Nanobody swaps against a DUF2007 domain-containing protein

The target is a DUF2007 domain-containing protein from Prolixibacteraceae.

Target sequence: MNKSDELVLVFTGTEVEIKYFRAELEASGIAAIVKDGFAQGLKAGFVSDTASAIDLFVLAADAGKAQEIINDLKNTE

Starting nanobody, numbered sequentially along the chain: QVQLVESGGGSVQAGGSLRLSCAASGSDFRLFNMGWYRQAPGKQRELVAAILVSGLEIYADFVKGRFTISRDNAKNTVYLQMNSLKPEDTAVYYCKAHLRPGSYYPGRSYYWGQGTQVTVSS

Co-folded model of the target and the binder:
Amino acid sequence: MNKSDELVLVFTGTEVEIKYFRAELEASGIAAIVKDGFAQGLKAGFVSDTASAIDLFVLAADAGKAQEIINDLKNTE
Amino acid sequence: QVQLVESGGGSVQAGGSLRLSCAASGSDFRLFNMGWYRQAPGKQRELVAAILVSGLEIYADFVKGRFTISRDNAKNTVYLQMNSLKPEDTAVYYCKAHLRPGSYYPGRSYYWGQGTQVTVSS
Repeated sequence: MNKSDELVLVFTGTEVEIKYFRAELEASGIAAIVKDGFAQGLKAGFVSDTASAIDLFVLAADAGKAQEIINDLKNTE
Repeated sequence: QVQLVESGGGSVQAGGSLRLSCAASGSDFRLFNMGWYRQAPGKQRELVAAILVSGLEIYADFVKGRFTISRDNAKNTVYLQMNSLKPEDTAVYYCKAHLRPGSYYPGRSYYWGQGTQVTVSS
């Protein structure tokens, strides 16, 4: 019963979107981890135009709530 | 009901400064995350800066210390101070209010302003 400790992907986007969503998740008590964002930044630092390449992870136990918050914040209409 | 009115746009030479204002009415301003977005012709609307209910300030990397977001809760107003402006900053700038996650209101959880044009000449 330790699957709740696994990280699951909940969002991929730009660095500013990641900053915003991470801040709101953490304000809601959800630890959020930027994974491979540093590796992506290092690889993309020469010429790449990969503006939507940064991943945001949460613990599996938090994934449902995290996804609801992210979907709410993504609403542009 | 929240209504947002942007002002402070205009034309300026590269290297100049502008301060955008977004006056909010109709609701308790303190419950909203406030953001500035921009849209250049033929481009998607993109987040420039946000100031959260917590007071945390978030900035896109492309503004890199040139822009400052602030809020004055007594005046129900959010500001974007834009310094060292570049032609690439030319866009319509929009204010957005988003109710903090988990809150419930009748109607929408977010509102947009009408936009204010910023034009930066080289």

However plausible they seem, the structures and binding effects described here are computed predictions, not measurements.

Problem: The first mutant carries Y110T in the binder's CDR3. How does it compare with its parent, the starting design?

Solution: It is predicted to bind more weakly. Tyr110 lies against target Asn75 and hydrogen-bonds to it, and the shorter threonine may be unable to do the same. The mutant cannot be placed reliably on the target, so its contacts are unknown. The swap is dropped.

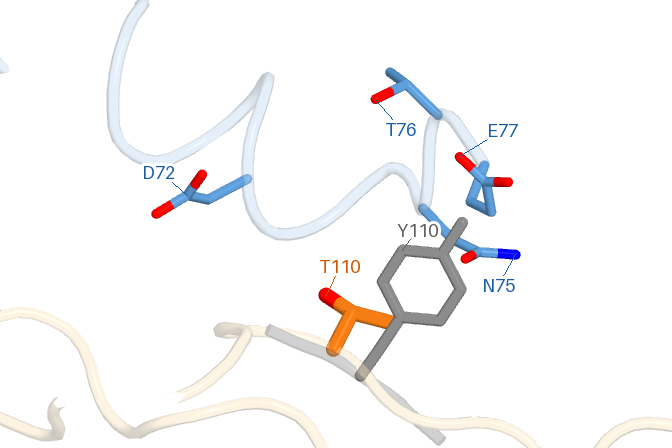
Y110T is shown near target Asp72, Asn75, Thr76 and Glu77, with the old side chain in gray, the new one in orange and target residues in blue. Each close-up shows one of several predicted models, with close polar atoms joined by dashes; the discussion ignores those that don't recur across predictions.

Problem: Y59L replaces an aromatic side chain in CDR2 with an aliphatic one. What follows?

Solution: The swap is predicted to boost binding. Position 59 makes a backbone hydrogen bond to target Lys19 with either side chain. Elsewhere, binder Leu47 gains contact with target Glu17, while binder Lys64 comes near the similarly charged Lys19. These mixed changes do not clearly explain the gain. This mutant becomes the parent.

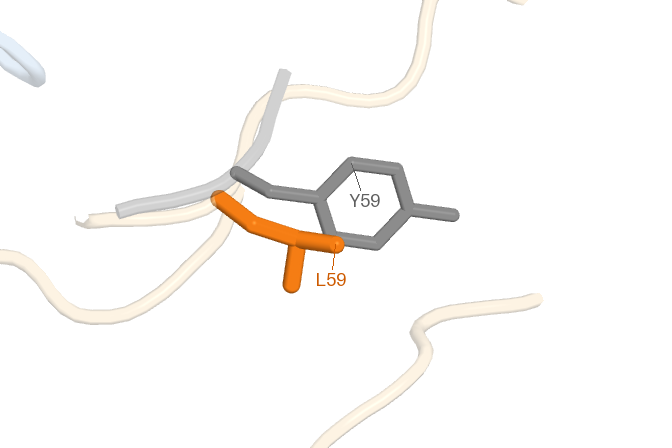
Y59L is shown with no target residue close enough to be drawn.

Problem: What happens when R108A removes a long, positive side chain from CDR3?

Solution: Predicted binding is about the same. In the parent, Arg108 only grazes target Glu77, and alanine makes no lasting contact. Binder Tyr110 also loses its contacts with Glu77, suggesting that this last residue of the target chain contributes little. The parent is kept.

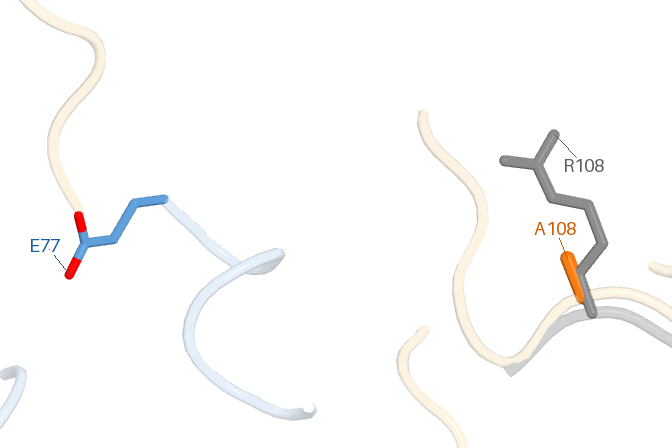
R108A is shown beside target Glu77.

Problem: A mutant combines R30E in CDR1 with H98R in CDR3. How does it fare?

Solution: It is predicted to bind far more weakly. Arg30 has no regular partner on the target, whereas His98 rests against target Asp72 and Leu73 and hydrogen-bonds to the Asp72 backbone. The mutant yields no trustworthy bound structure. The old contacts make H98R the likelier cause, but this pair cannot separate the swaps. Both are discarded.

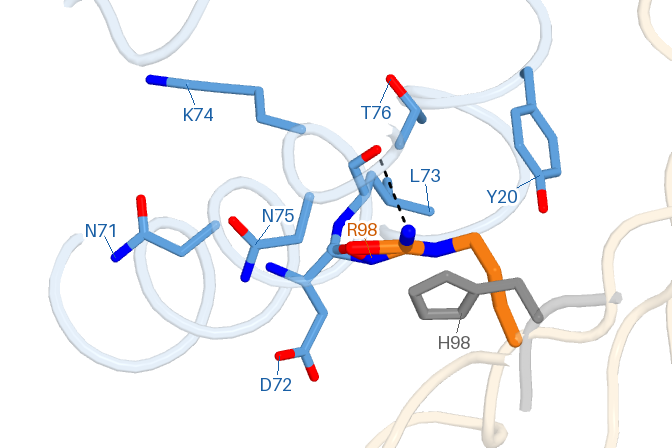
H98R is shown among target Tyr20, Asn71, Asp72, Leu73, Lys74, Asn75 and Thr76.

Problem: What does H98R do on its own?

Solution: Alone, it is still predicted to diminish binding greatly, again with no reliable placement. Arginine might seem a natural partner for target Asp72, but histidine bonds to that residue's backbone. Its compact ring probably fits beside Asp72 and Leu73 in a way that a long, charged chain cannot. His98 stays, and the separate effect of R30E remains unknown.

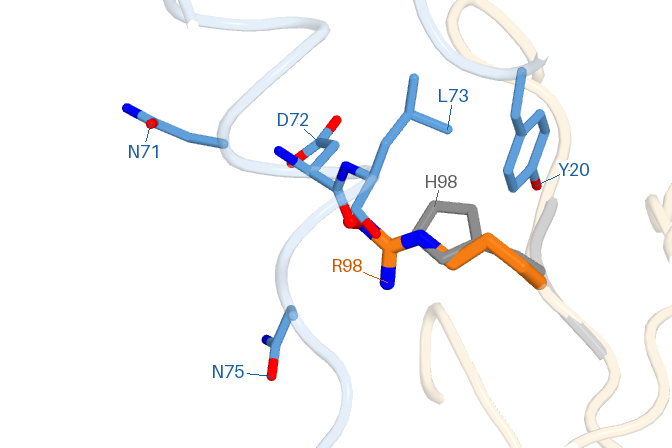
H98R is shown with target Tyr20, Asn71, Asp72, Leu73 and Asn75.

Problem: L52K puts a positive charge into CDR2. What is the effect?

Solution: The mutant is predicted to bind much more weakly. Leu52 presses against target Tyr20, giving the aromatic ring a nonpolar neighbor. Lysine may spoil that fit or bring a charge where it is poorly hydrated, though the modelled complex is too uncertain to show either. Leucine is retained.

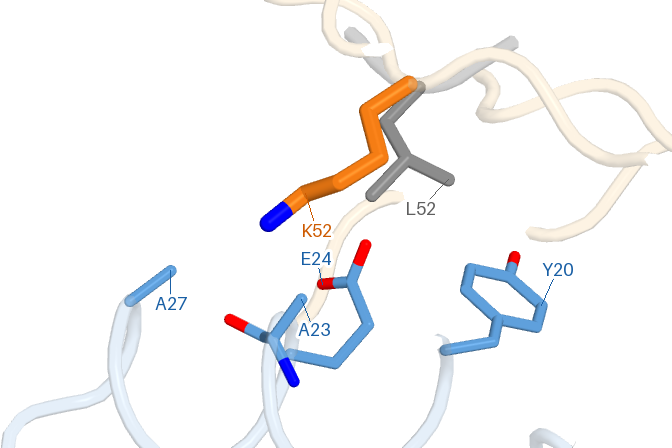
L52K is shown near target Tyr20, Ala23, Glu24 and Ala27.

Problem: In CDR1, N33I exchanges an amide for a branched hydrocarbon of similar size. How does binding respond?

Solution: This swap is predicted to diminish binding sharply. Asn33 hydrogen-bonds to target Tyr20 and Glu24 and also nestles against the tyrosine. An isoleucine side chain cannot form hydrogen bonds, which may be why no convincing complex emerges. The parent stands.

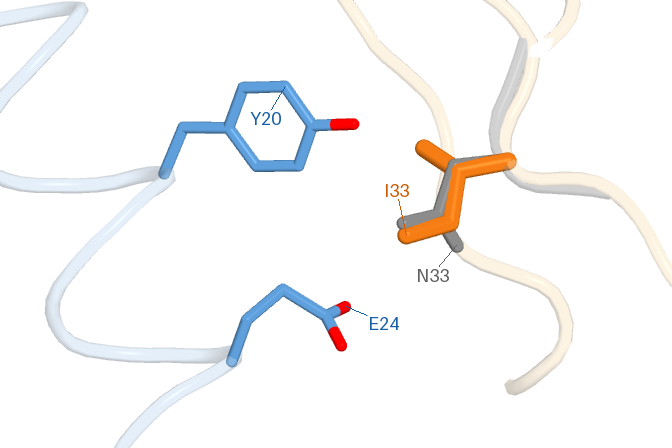
N33I is shown with the mutant laid onto the parent's pose, beside target Tyr20 and Glu24.

Problem: I58L in CDR2 comes together with S109H in CDR3. What is the result?

Solution: The pair is predicted to boost binding. Leu58 touches target Lys19 and Tyr20 as isoleucine does, and His109 keeps serine's hydrogen bond to target Asp72. Binder Leu47 loses contact with Tyr20, and binder Leu59 loses its backbone bond to Lys19. The contacts do not explain the improvement, and neither swap can be credited alone. Both enter the new parent.

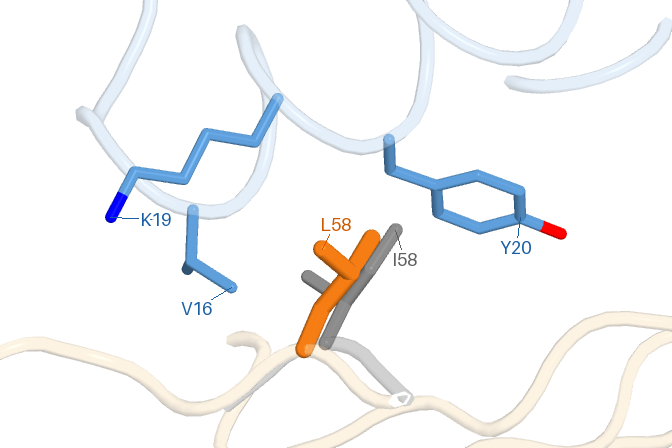
I58L is shown with target Val16, Lys19 and Tyr20.

Problem: How does a mutant with R100K and Y110T, both in CDR3, compare with this parent?

Solution: It is predicted to bind about equally well. Lys100 forms a salt bridge with target Glu24, which arginine only brushes. Thr110 leans on target Thr76, replacing tyrosine's contact with target Asn75. Since Y110T alone is unfavorable in the starting design, a gain and a loss may be cancelling. This mutant is set aside.

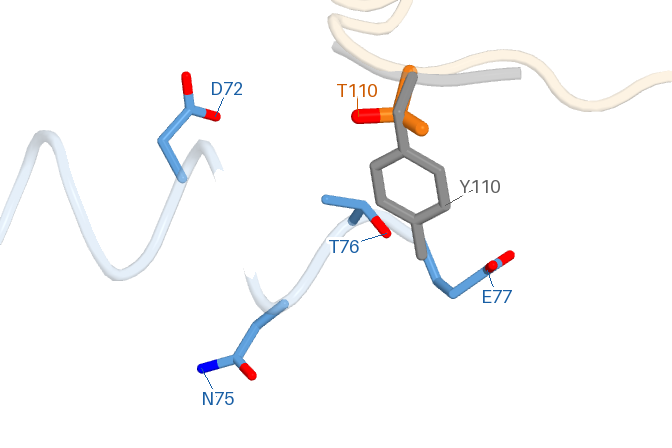
Y110T is shown near target Asp72, Asn75, Thr76 and Glu77.

Problem: R100L makes a CDR3 position nonpolar, while H109S restores the original serine. What happens?

Solution: Together they are predicted to diminish binding greatly. Little changes locally, as Leu100 still only skims target Glu24 and Ser109 bonds to target Asp72. Elsewhere, binder Asn33 loses its hydrogen bond to target Tyr20, binder Asp61 its backbone bond to target Glu15, and binder Pro101 its contact with target Leu73. New contacts from binder Arg45, Leu47 and Trp112 apparently do not compensate. The interface may have shifted, and either swap could be responsible. Neither is kept.

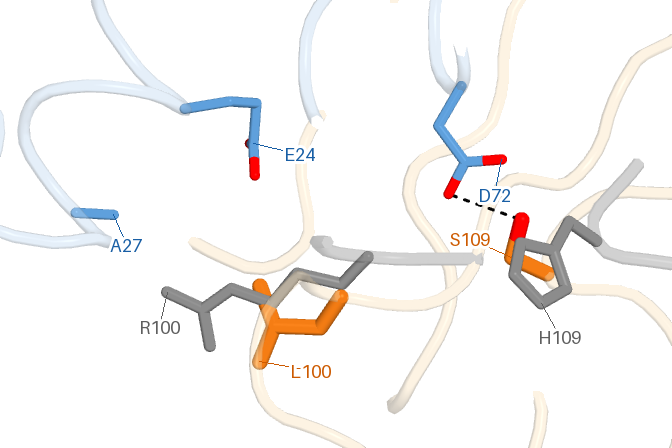
H109S and R100L are shown with target Glu24, Ala27 and Asp72.

Problem: Y110S trades a large CDR3 ring for a small side chain that also bears a hydroxyl. Does it matter?

Solution: Predicted binding is essentially unchanged. Serine gives up tyrosine's packing against target Asn75 but hydrogen-bonds to the target backbone at Asn75 and Glu77, and binder His98 adds a bond to target Asp72. These polar contacts may offset the lost packing. The parent keeps Tyr110.

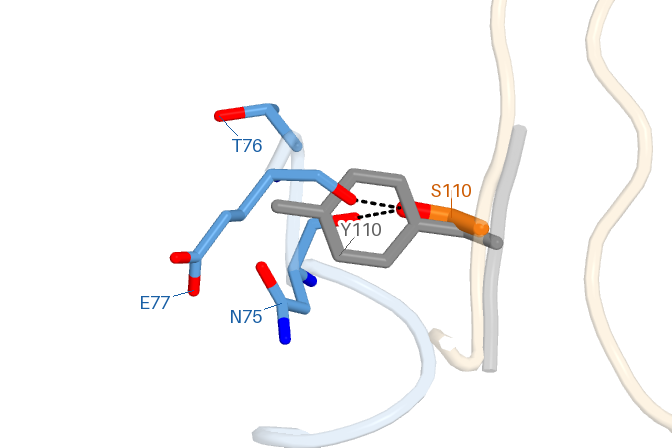
Y110S is shown beside target Asn75, Thr76 and Glu77.

Problem: What comes of pairing P101V with Y110T in CDR3?

Solution: The mutant is predicted to bind more weakly. Pro101 sits against target Glu24, Ile69 and Leu73, whereas valine hardly reaches target Asp72. Thr110 bonds to the backbone of target Asn75 and touches Thr76 next to it. Binder His98 exchanges its bond to the Asp72 backbone for another to that residue, binder Arg100 gains a salt bridge with Glu24, and binder Asp61 loses its bond to target Glu15. Losing the proline's packing is a plausible cause, but Y110T may contribute. Both swaps are dropped.

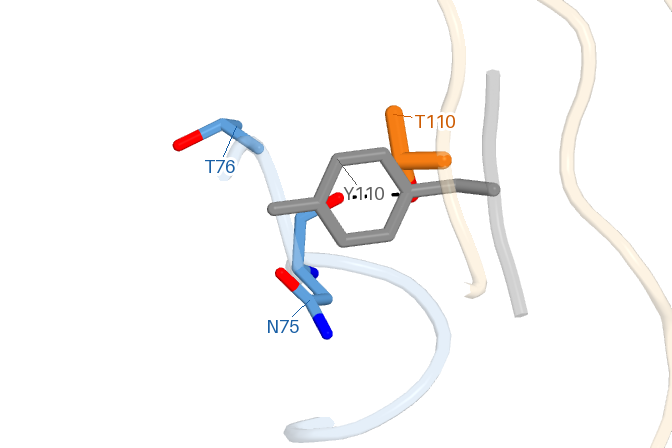
Y110T is shown with target Asn75 and Thr76.

Problem: N33E adds a negative charge to CDR1, and L59Y returns tyrosine to CDR2. How does the combination fare?

Solution: It is predicted to bind far more weakly. Glu33 lacks asparagine's hydrogen bonds to target Tyr20 and Glu24 and lies against Glu24, bringing like charges together. Position 59 makes only glancing contact with target Val16 either way, and binder Asp61 loses its backbone bond to target Glu15. Repulsion and lost bonds at position 33 are the likelier explanation, although N33E is not isolated here. The parent is unchanged.

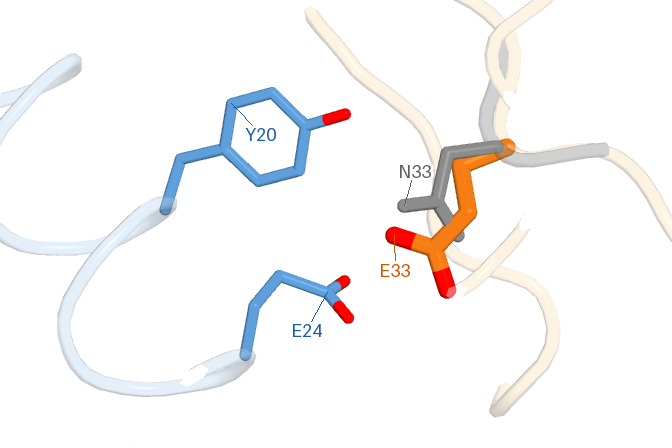
N33E is shown beside target Tyr20 and Glu24.

Problem: R100K is now made alone, keeping the positive charge on a shorter side chain. What is the outcome?

Solution: The mutant is predicted to bind more tightly. Lysine again turns a marginal contact with target Glu24 into a salt bridge, which seems to outweigh binder Asp61 losing its bond and packing with target Glu15. This supports the idea that Y110T masks the benefit when the two are combined. R100K joins the parent.

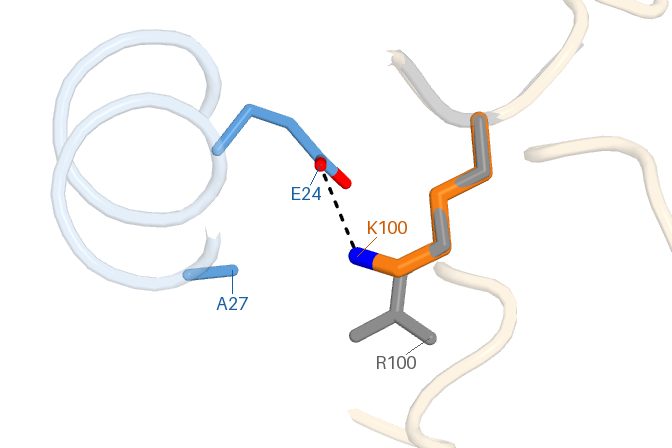
R100K is shown near target Glu24 and Ala27.

Problem: L58I restores isoleucine in CDR2, and P101A removes a proline ring from CDR3. What do they do together?

Solution: They are predicted to diminish binding. Ile58 keeps the contacts with target Lys19 and Tyr20. Ala101 touches target Glu24 and makes a backbone hydrogen bond to it, but no longer reaches target Ile69 or Leu73. Binder Lys100 loses its salt bridge and binder Lys96 its bond to the Leu73 backbone, while binder Asp61 gains contacts with target Glu15 and Lys19. A poorer CDR3 fit is a reasonable inference, though L58I may share the blame. Neither is carried forward.

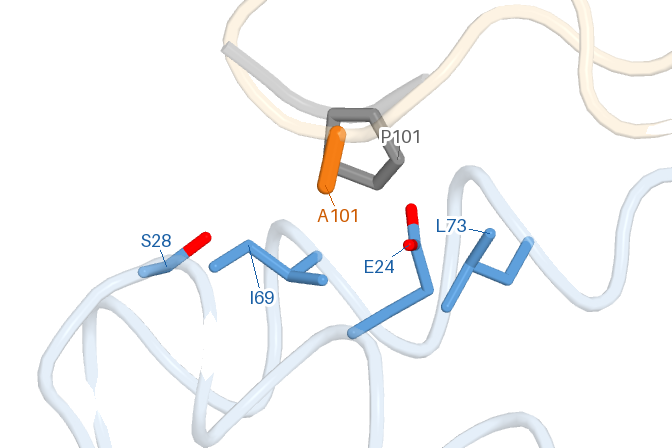
P101A is shown among target Glu24, Ser28, Ile69 and Leu73.

Problem: N33Y places an aromatic side chain capable of hydrogen bonding in CDR1. How does it compare with asparagine?

Solution: Tyrosine is predicted to diminish binding severely, and the mutant has no dependable bound arrangement. Its hydroxyl lies much farther from the backbone than asparagine's amide, probably too far to reproduce the bonds to target Tyr20 and Glu24. Together with the isoleucine and glutamate mutants, this suggests that the site suits a short, neutral, polar group. Asn33 stays.

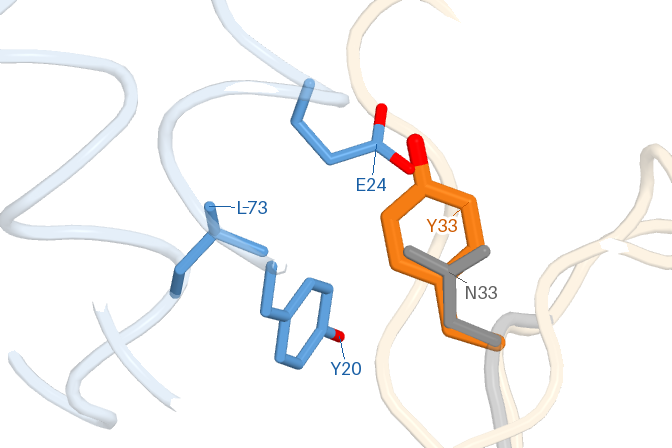
N33Y is shown with the mutant superimposed on the parent's pose, near target Tyr20, Glu24 and Leu73.

Problem: A50F enlarges a small CDR2 side chain with a phenyl ring. What is the effect?

Solution: The mutant is predicted to bind more weakly. Phe50 lies against target Tyr20, which alanine scarcely reaches, and binder Trp112 gains a bond to the backbone of target Thr76. However, binder Lys96 loses its bond to the backbone of target Leu73, and binder His109 its packing against target Asp72. The added bulk may nudge CDR3 out of place. Alanine is retained.

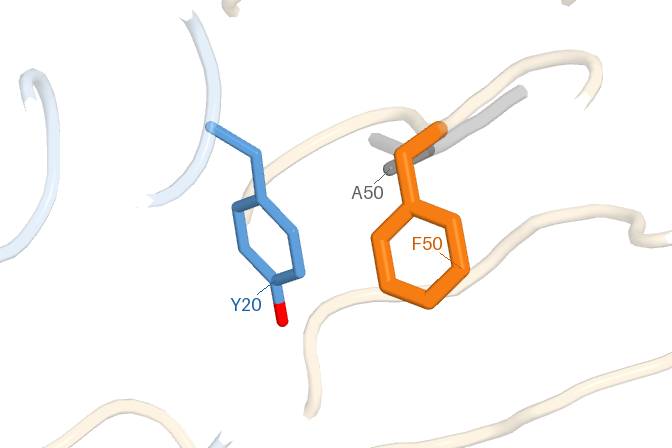
A50F is shown beside target Tyr20.

Problem: L58I and L59Y return two neighboring CDR2 positions to their starting residues. What follows?

Solution: The double reversion is predicted to diminish binding. Ile58 still meets target Lys19 and Tyr20, and Tyr59 regains the backbone bond to Lys19. Binder Asp61 and Tyr110 also gain contacts, and binder Lys64 moves clear of Lys19. Against that, binder Leu47 loses target Glu17, and binder Lys96 loses its bond to the backbone of target Leu73. These changes offer no clear explanation, but the result agrees with the earlier mutants that introduced the leucines. Both leucines stay.

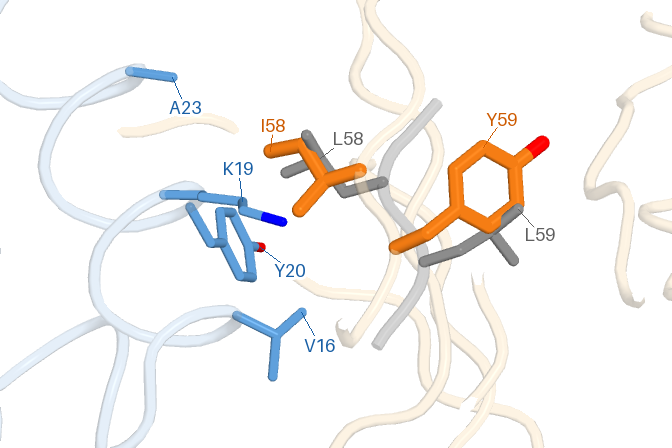
L58I and L59Y are shown with target Val16, Lys19, Tyr20 and Ala23.

Problem: H98L replaces a polar CDR3 ring with a nonpolar side chain of comparable size. How does it fare?

Solution: This mutant is predicted to bind much more weakly. Leucine still rests against target Asp72 and Leu73 but cannot supply histidine's hydrogen bond to the Asp72 backbone. Binder His109 also loses its bond and packing with Asp72, while binder Ala50 gains contact with target Tyr20. Taken with H98R, this suggests that position 98 needs both compact shape and hydrogen bonding. The swap is rejected.

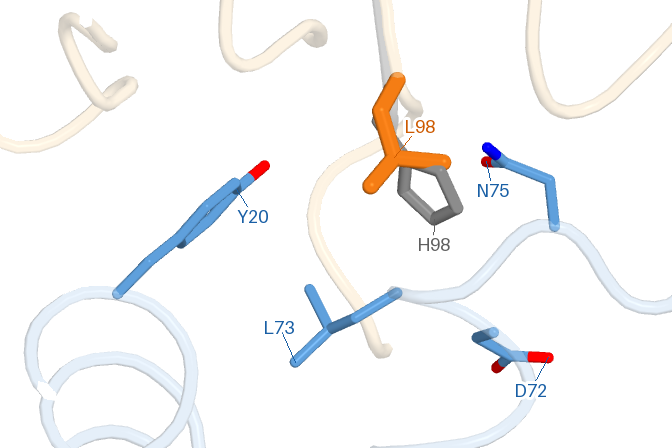
H98L is shown among target Tyr20, Asp72, Leu73 and Asn75.

The best design overall carries I58L, Y59L, R100K and S109H. It is predicted to bind far more tightly than the starting nanobody, with moderate confidence in the modelled interface.

Final sequence: QVQLVESGGGSVQAGGSLRLSCAASGSDFRLFNMGWYRQAPGKQRELVAAILVSGLELLADFVKGRFTISRDNAKNTVYLQMNSLKPEDTAVYYCKAHLKPGSYYPGRHYYWGQGTQVTVSS

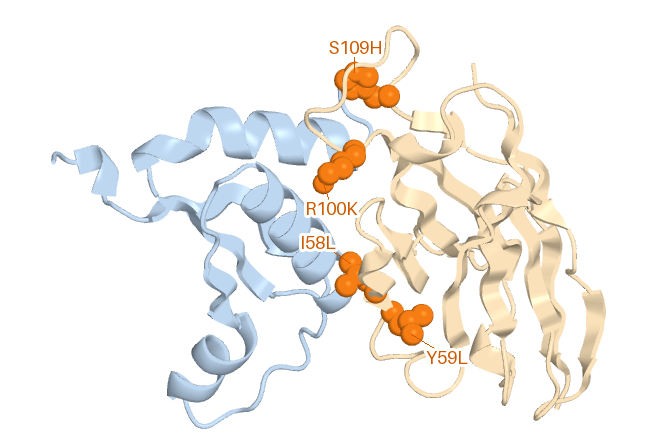
The whole final complex is shown with the target in pale blue, the binder in pale orange and the side chains that differ from the start as orange spheres.

The predictions favor a binder that engages two helical stretches of this target, one around Tyr20 and Glu24 and the other around Asp72 and Leu73. At the first, they favor a short, neutral amide at binder position 33 to bond with both target residues, leucines at 52 and 58 against Tyr20, a small residue at 50, and lysine at 100 to pair with Glu24. Leucine is also preferred to tyrosine at binder position 59, for reasons the contacts leave unclear.

At the second stretch, they favor histidine at binder position 98 for its packing and its bond to the target backbone, and proline at 101 to span both stretches. Binder His109 also engages target Asp72, although its benefit is never separated from that of Leu58. Binder position 108 tolerates alanine, and 110 accepts tyrosine or serine, with threonine appearing less suitable. The predictions argue against bulk at 50, lysine at 52, a nonpolar, acidic or large residue at 33, and arginine or leucine at 98.